# Fitting a minibinder to a helical protein surface

How can a small protein cover a surface that mixes oily side chains with hydroxyl groups, lysines and histidines? Burying nonpolar atoms is favorable, but a polar group stripped of its water needs a new partner. This is the problem posed by a mostly helical site on the SIS domain of glutamine--fructose-6-phosphate aminotransferase [isomerizing] from Wigglesworthia glossinidia brevipalpis.

Target sequence: FNKTIKYIKHIKLVACGSSYNSAMVSKYWFEKFAGLSCNIEIASEFCYRKIVICKNSLLIFLSQSGETADILSALRLIKKFNYVFSISICNTPESSLIRESEISILTHAGVEISVASTKTFTTQLTALLMLISHICYIRKI

Starting minibinder, 67 residues: DYREMYRTFLRFLRENADLLERIIRALRDEGDPRALREFRRLMRRLFRALRRYSDDFDNFEDFLDLL

The predicted pose of the binder on its target:
Amino acid sequence: FNKTIKYIKHIKLVACGSSYNSAMVSKYWFEKFAGLSCNIEIASEFCYRKIVICKNSLLIFLSQSGETADILSALRLIKKFNYVFSISICNTPESSLIRESEISILTHAGVEISVASTKTFTTQLTALLMLISHICYIRKI
Amino acid sequence: DYREMYRTFLRFLRENADLLERIIRALRDEGDPRALREFRRLMRRLFRALRRYSDDFDNFEDFLDLL
């Protein structure tokens, strides 16, 4: 996986719902700190448009539940491309997204308390910050 | 509870913004392993600050160890 990270030139963030807000913040961080092209894709549109994915692209899937049909469809679609790599960031252990992802970061939001979207947002941003620092390091060495 | 977690997260980022940018520039431009160690220390400080609001930062520690 680190060999693939070394040559990454483009980031695509695939999100839906409240994870779109985490994607917007992290797009700024990828562009400002890592100097990487970064675009956000809405999961529902990604599956049903013929989207061309450039070589050396890393797709990052953001989901709280890991059970959103559009996110899972998007993941399954990109697995058909041998030159596309993906990482999933998910707040829910044992979700379909985590189980079907080759590489995943589980933020593990803990016991669900209703209206806990702020916890999800904060933990997703923390995971993205750590991923950005890792990408920066691996691409340089 | 979670509002205070978010406020703590933002305060941490503001207080450490210059340090974080210096660390990331050193990783990006120089590939400096000392900057990676500094990044890990900074992230552990963040985890300690957030741990009072959530018990689940063990997964972040595991991710740091993969770096």
């Amino acid at each position: 996986f680190n060999k693939t990270i070394k040559y990454i030139k483009h980031i695509k963030l695939v999100a839906c719902g409240s994870s779109y807000n985490s994607a917007m913040v992290s797009k700024y961080w990828f562009e400002k700190f890592a100097g990487l092209s970064c675009n956000i894709e809405i999961a529902s549109e990604f599956c049903y448009r013929k989207i061309v994915i450039c070589k050396n692209s890393l797709l990052i899937f953001l989901s709280q539940s890991g059970e959103t049909a559009d996110i899972l469809s998007a993941l399954r679609l990109i697995k058909k491309f041998n030159y596309v790599f993906s990482i999933s960031i998910c707040n829910t252990p044992e979700s379909s997204l985590i189980r079907e992802s080759e590489i995943s970061i589980l933020t593990h939001a803990g016991v669900e308390i209703s209206v806990a979207s702020t916890k999800t947002f904060t933990t997703q941003l923390t995971a993205l910050l750590m991923l950005i620092s890792h990408i920066c390091y691996i691409r340089k060495i | 509870d979670y509002r205070e977690m978010y406020r703590t997260f933002l305060r941490f980022l503001r207080e450490n913004a210059d340090l974080l940018e210096r660390i990331i520039r050193a990783l990006r431009d120089e590939g400096d392993p000392r900057a990676l160690r500094e990044f890990r220390r900074l992230m552990r400080r963040l985890f300690r600050a957030l741990r009072r609001y959530s018990d689940d930062f063990d997964n972040f520690e595991d991710f740091l160890d993969l770096l």

Every structure here is predicted, and every binding outcome is inferred from those structures rather than measured. Each step alters the incumbent, the best design so far. The first incumbent has no reliably predicted placement on the target.

## Step 1: R to P at position 28, L to D at position 36

Binder R28 lies in helix 1 and L36 in helix 2, and neither has assignable contacts. On this prediction, the pair would make binding weaker, so the starting design stays.

The variant also lacks a settled placement. Proline and aspartate both tend to destabilize helices, but no contacts are available to explain the result.

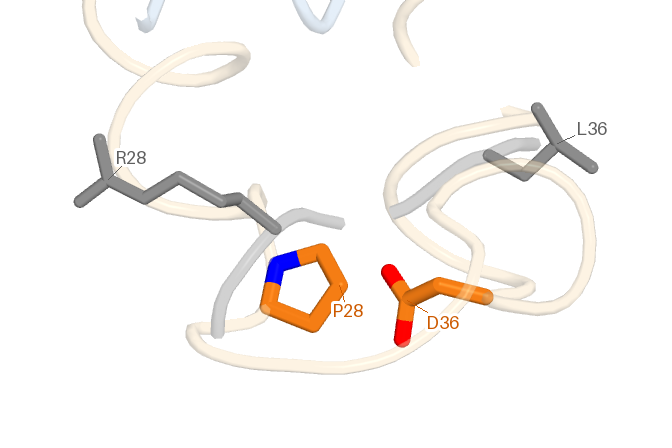
R to P at 28 and L to D at 36, with the old binder overlaid on the new pose, old side chains gray and new ones orange; target residues, blue elsewhere, are too distant to draw. Only one of the repeated predictions is pictured each time, with dashes for its possible hydrogen bonds; only those that persist from model to model count as bonds in the text.

## Step 2: R to W at position 28, L to Y at position 67

Aromatic rings replace binder R28 and the terminal loop residue L67, whose partners are likewise undefined. The predicted change in binding is a decrease, and neither substitution is kept.

The placement remains uncertain, which leaves the cause unknown.

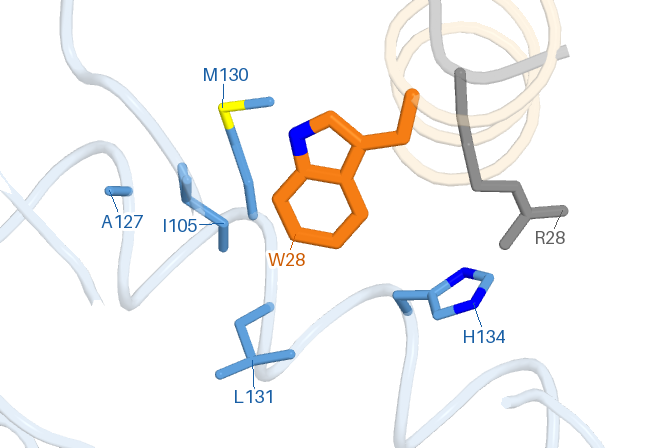
R to W at 28, with the old binder overlaid on the new pose, beside target I105, A127, M130, L131 and H134.

## Step 3: I to M at position 24

Binder I24, in helix 1, has no defined partners either. The methionine variant is a keeper, predicted to bind far better, and becomes the incumbent.

The binder now adopts a clear pose, with M24 against target F33, L129 and S133. Isoleucine branches next to the backbone, whereas methionine is longer, unbranched and flexible, which probably lets it settle into this largely nonpolar patch.

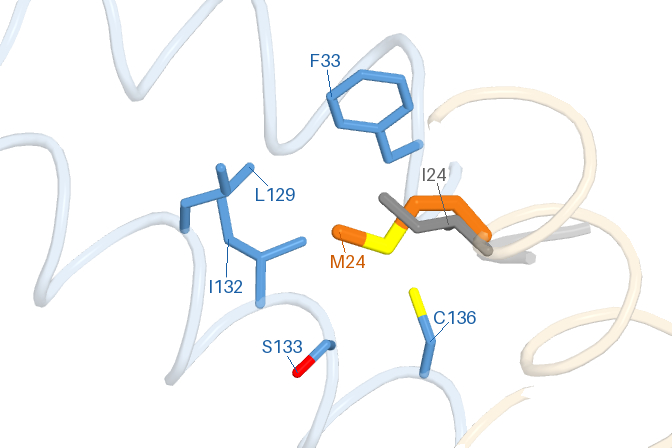
I to M at 24, with target F33, L129, I132, S133 and C136.

## Step 4: D to E at position 56

Binder D56, in helix 3, rests against target H108 and A109 and forms a salt bridge with K119. The glutamate variant shows essentially unchanged predicted binding, so D56 stays.

E56 retains those contacts and adds a hydrogen bond to the backbone of target G110. The cost of ordering a longer side chain may offset the new bond.

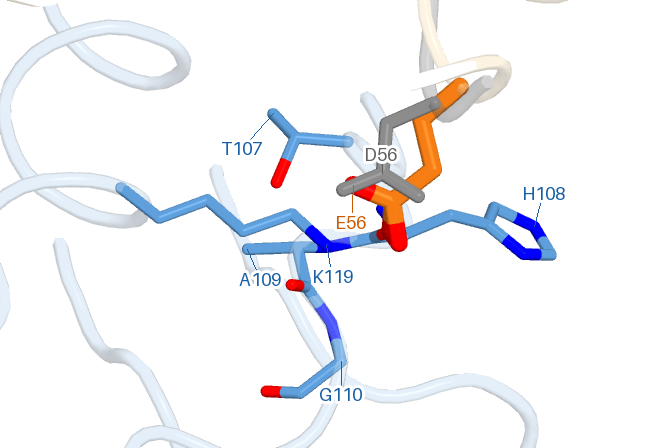
D to E at 56, with target H108, A109, G110 and K119.

## Step 5: L to R at position 27, L to P at position 67

Binder L27, in helix 1, lies against target S133, C136 and Y137, while binder L67 meets target H134. With both substitutions, the target is expected to find the binder a far looser partner. The incumbent stands.

The variant has no dependable pose. Placing a charge where leucine packed is a plausible cause, but the proline's share cannot be separated.

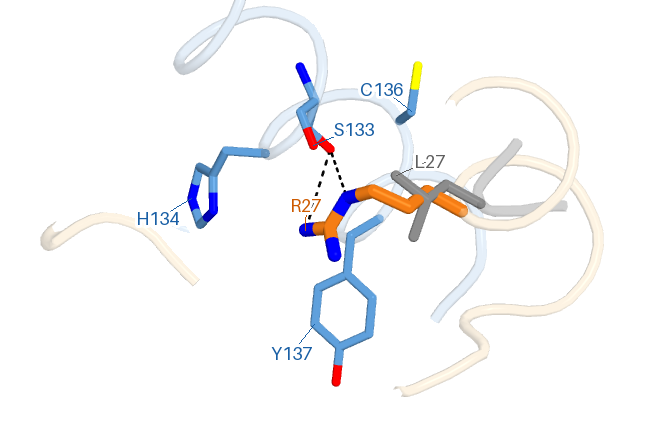
L to R at 27, with target S133, H134, C136 and Y137.

## Step 6: D to T at position 32, F to N at position 60

Binder D32, in a loop, only grazes target Y137. Binder F60, in helix 3, spans target T107, T123, T126, A127 and M130. By this prediction, the pair would weaken binding greatly, and it is discarded.

The placement becomes uncertain. Trading a broad ring for a small polar amide seems the likelier cause, although neither substitution is tested alone.

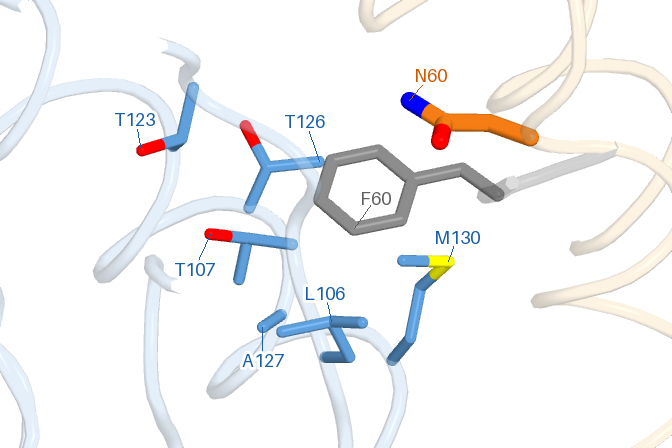
F to N at 60, with target T107, T123, T126, A127 and M130.

## Step 7: F to W at position 60

Here binder F60, on that threonine-rich patch, is replaced by itself. The computed change in binding is negligible, so phenylalanine remains.

W60 covers the same residues and hydrogen bonds to the backbone of target T107. Binder Y6 gains contact with target T118, while binder Y2 loses its backbone hydrogen bond there and binder N59 leaves target H108. The patch apparently accepts a larger ring, with gains and losses roughly cancelling.

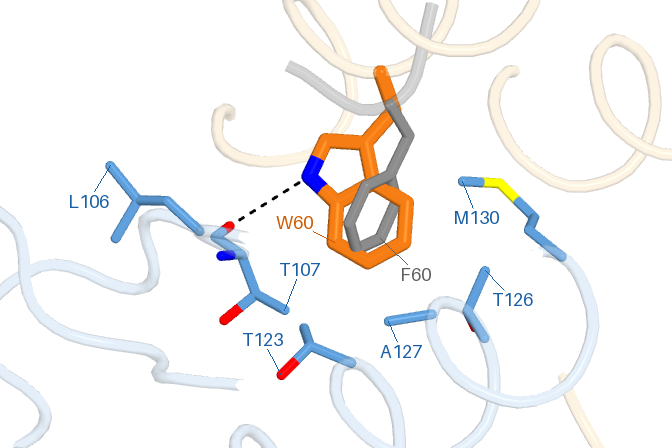
F to W at 60, with target T107, T123, T126, A127 and M130.

## Step 8: R to Y at position 28

In the incumbent, R28 hydrogen bonds to the backbone of target K32 and F33 and leans on A34 and C136. The tyrosine variant is one to drop, with far worse predicted binding.

No reliable pose survives. Arginine offers several hydrogen bond donors on a flexible stalk, well suited to backbone carbonyls, and a rigid ring probably cannot reproduce that arrangement.

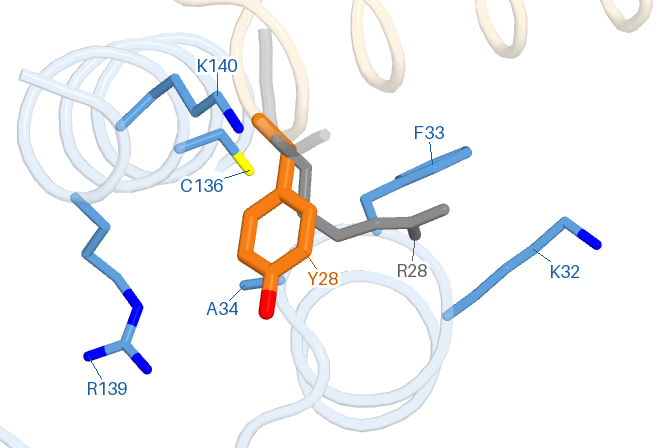
R to Y at 28, with target K32, F33, A34 and C136.

## Step 9: F to V at position 60

Valine replaces the binder ring that covers target A127, M130 and the nearby threonines. This variant shows poorer predicted binding and is set aside.

V60 makes no lasting contact with the target, and its neighbors rearrange: binder F63 moves from target I105 to T107, and binder L66 takes over at target I105. Nonpolar character alone seems insufficient here without the reach of a ring.

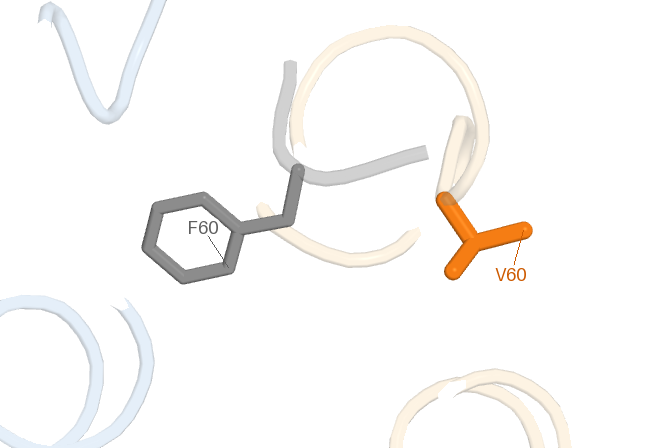
F to V at 60, with the old binder overlaid on the new pose and no target residue near enough to draw.

## Step 10: L to F at position 36

Binder L36 sits against target Y137. If phenylalanine is built in here, the target is predicted to find the binder a much looser partner, so leucine stays.

F36 touches target S133 instead. At target T118, a contact from binder Y6 replaces the backbone hydrogen bond from binder Y2. The bulkier ring may not fit where leucine did.

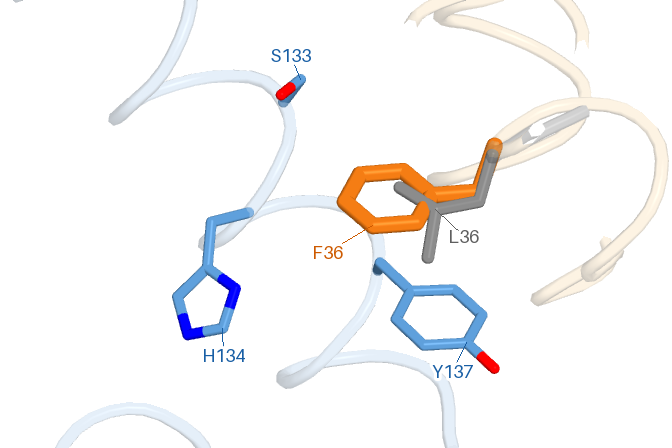
L to F at 36, with target S133, H134 and Y137.

## Step 11: L to P at position 20, L to M at position 46

Binder L20, in helix 1, contacts target F33 and L129, while binder L46, in helix 2, just brushes target T126. On this prediction, the pair would make binding far weaker, and it is not carried forward.

The variant cannot be placed with confidence. Proline lacks the backbone hydrogen a helix needs and may distort the turn before binder M24, though position 46 could also contribute.

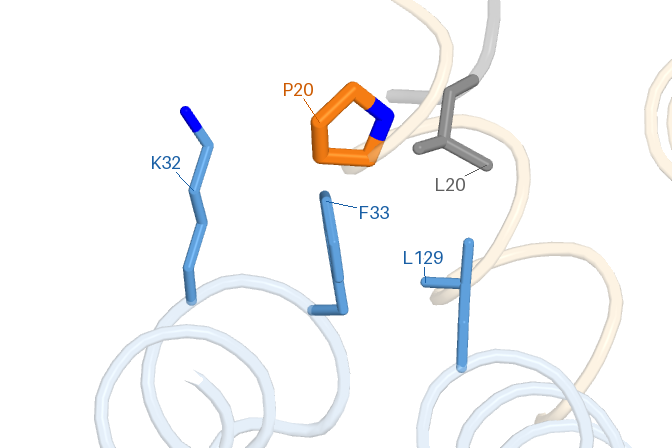
L to P at 20, with the variant overlaid on the earlier pose, beside target K32, F33 and L129.

## Step 12: M to L at position 24

Binder M24 nestles against target F33, L129 and S133. The predicted change with leucine is a large decrease in binding, so methionine is retained.

L24 still meets target F33 and S133 but misses L129. Among other shifts, binder L20 loses target F33 and binder F57 loses target T126. With isoleucine also faring poorly, the patch seems to favor methionine's unbranched reach.

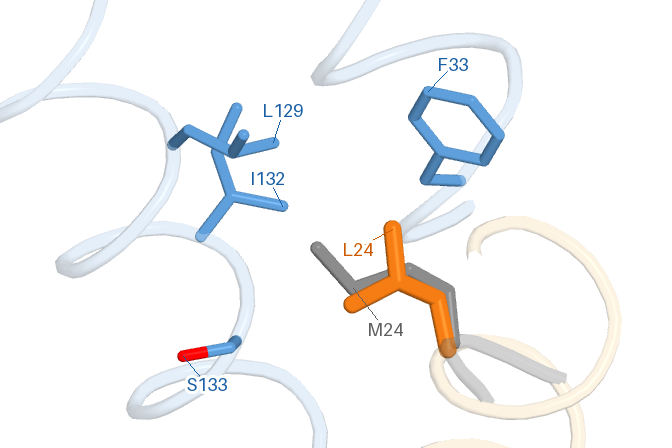
M to L at 24, with target F33, L129, I132 and S133.

## Step 13: D to H at position 56, L to D at position 67

Binder D56 pairs with target K119 beside H108 and A109, and binder L67 touches target H134. This variant is dropped, being modelled to bind far worse.

H56 hydrogen bonds to target K119 and the backbone of H108 and A109, but the salt bridge is gone. Binder D67 finds no stable partner, and binder F60 loses target T107. Either substitution could be responsible, and the added hydrogen bonds apparently do not compensate.

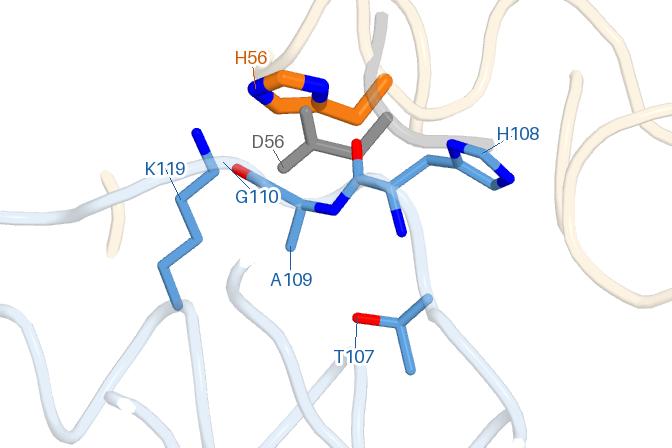
D to H at 56, with target H108, A109, G110 and K119.

## Step 14: P to F at position 33

Binder P33 begins helix 2 and makes only glancing contact with target Y137. The phenylalanine variant shows much poorer computed binding, leaving the incumbent in place.

The new ring also merely skims target Y137. Binder Y6 replaces Y2 at target T118, but that happens without penalty in step 7, so the contacts do not explain this outcome. Proline may help shape the start of the helix.

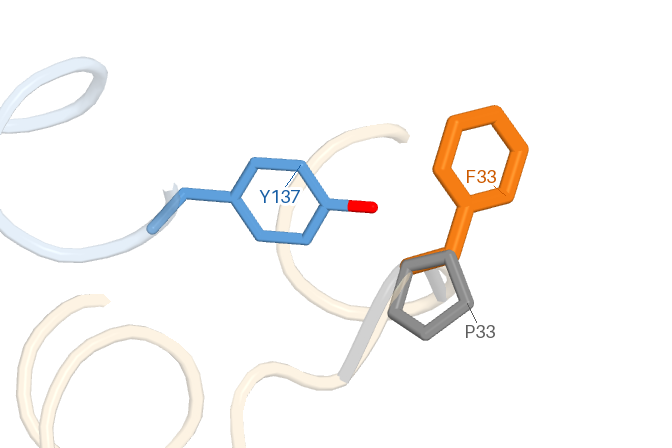
P to F at binder position 33, with target Y137.

## Step 15: E to P at position 30

Binder E30, late in helix 1, lightly touches target K140. With proline here, the target is expected to find the binder a far looser partner, and E30 stays.

The pose is no longer well defined. Because the original contact is so slight, a disturbed backbone is the likelier explanation.

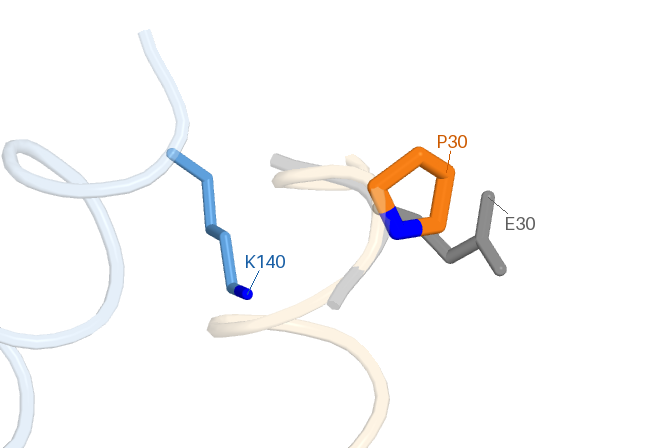
E to P at 30, with target K140.

## Step 16: Y to D at position 2, F to M at position 63

Binder Y2, in helix 1, makes a backbone hydrogen bond to target T118. Binder F63, in helix 3, rests on target I105 and M130. On this prediction, the pair would make binding stronger, and the variant becomes the incumbent.

M63 keeps the same partners, while D2 only grazes target T118 and K119. Binder D56 loses its salt bridge, and binder F57 leaves target T123 and T126, so the contacts do not account for the gain. Aspartate may stabilize the helix's amino end, or methionine may fit more comfortably, but neither can be credited alone.

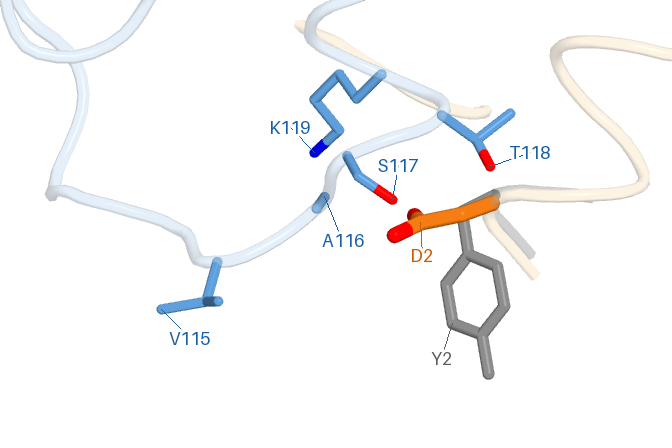
Y to D at 2, with target V115, A116, S117, T118 and K119.

## What this target wants from a binder

The best design carries Y to D at position 2, I to M at position 24 and F to M at position 63. It has a confidently modelled interface and is predicted to bind far better than the start.

Final sequence: DDREMYRTFLRFLRENADLLERIMRALRDEGDPRALREFRRLMRRLFRALRRYSDDFDNFEDMLDLL

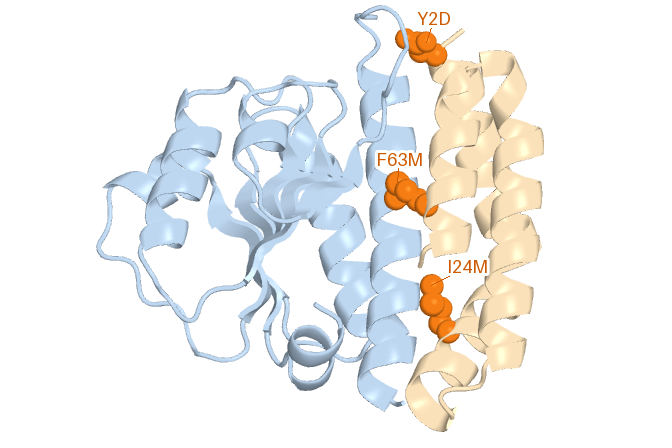
The whole final complex, with the target pale blue, the binder pale orange and side chains that differ from the start as orange spheres.

The predictions favor nonpolar side chains of the proper shape along the target's helices. The clearest cases are methionine at binder position 24, reaching target F33, L129 and S133, and phenylalanine or tryptophan at 60, covering target A127, M130 and the neighboring threonines. They also favor leucine at 36 against target Y137 and arginine at 28 to engage the backbone of target K32 and F33. Binder L20, L27, F39, M43, M63 and L67 extend the modelled packing, although none is tested alone. D2 and M63 are supported only as a pair.

The predictions disfavor branched side chains at binder position 24, small ones at 60, rings at 28 or 36, proline within helix 1, and phenylalanine in place of binder P33. Extra hydrogen bonds from positions 56 and 60 bring no predicted gain, so close packing and intact helices appear to be the better priorities.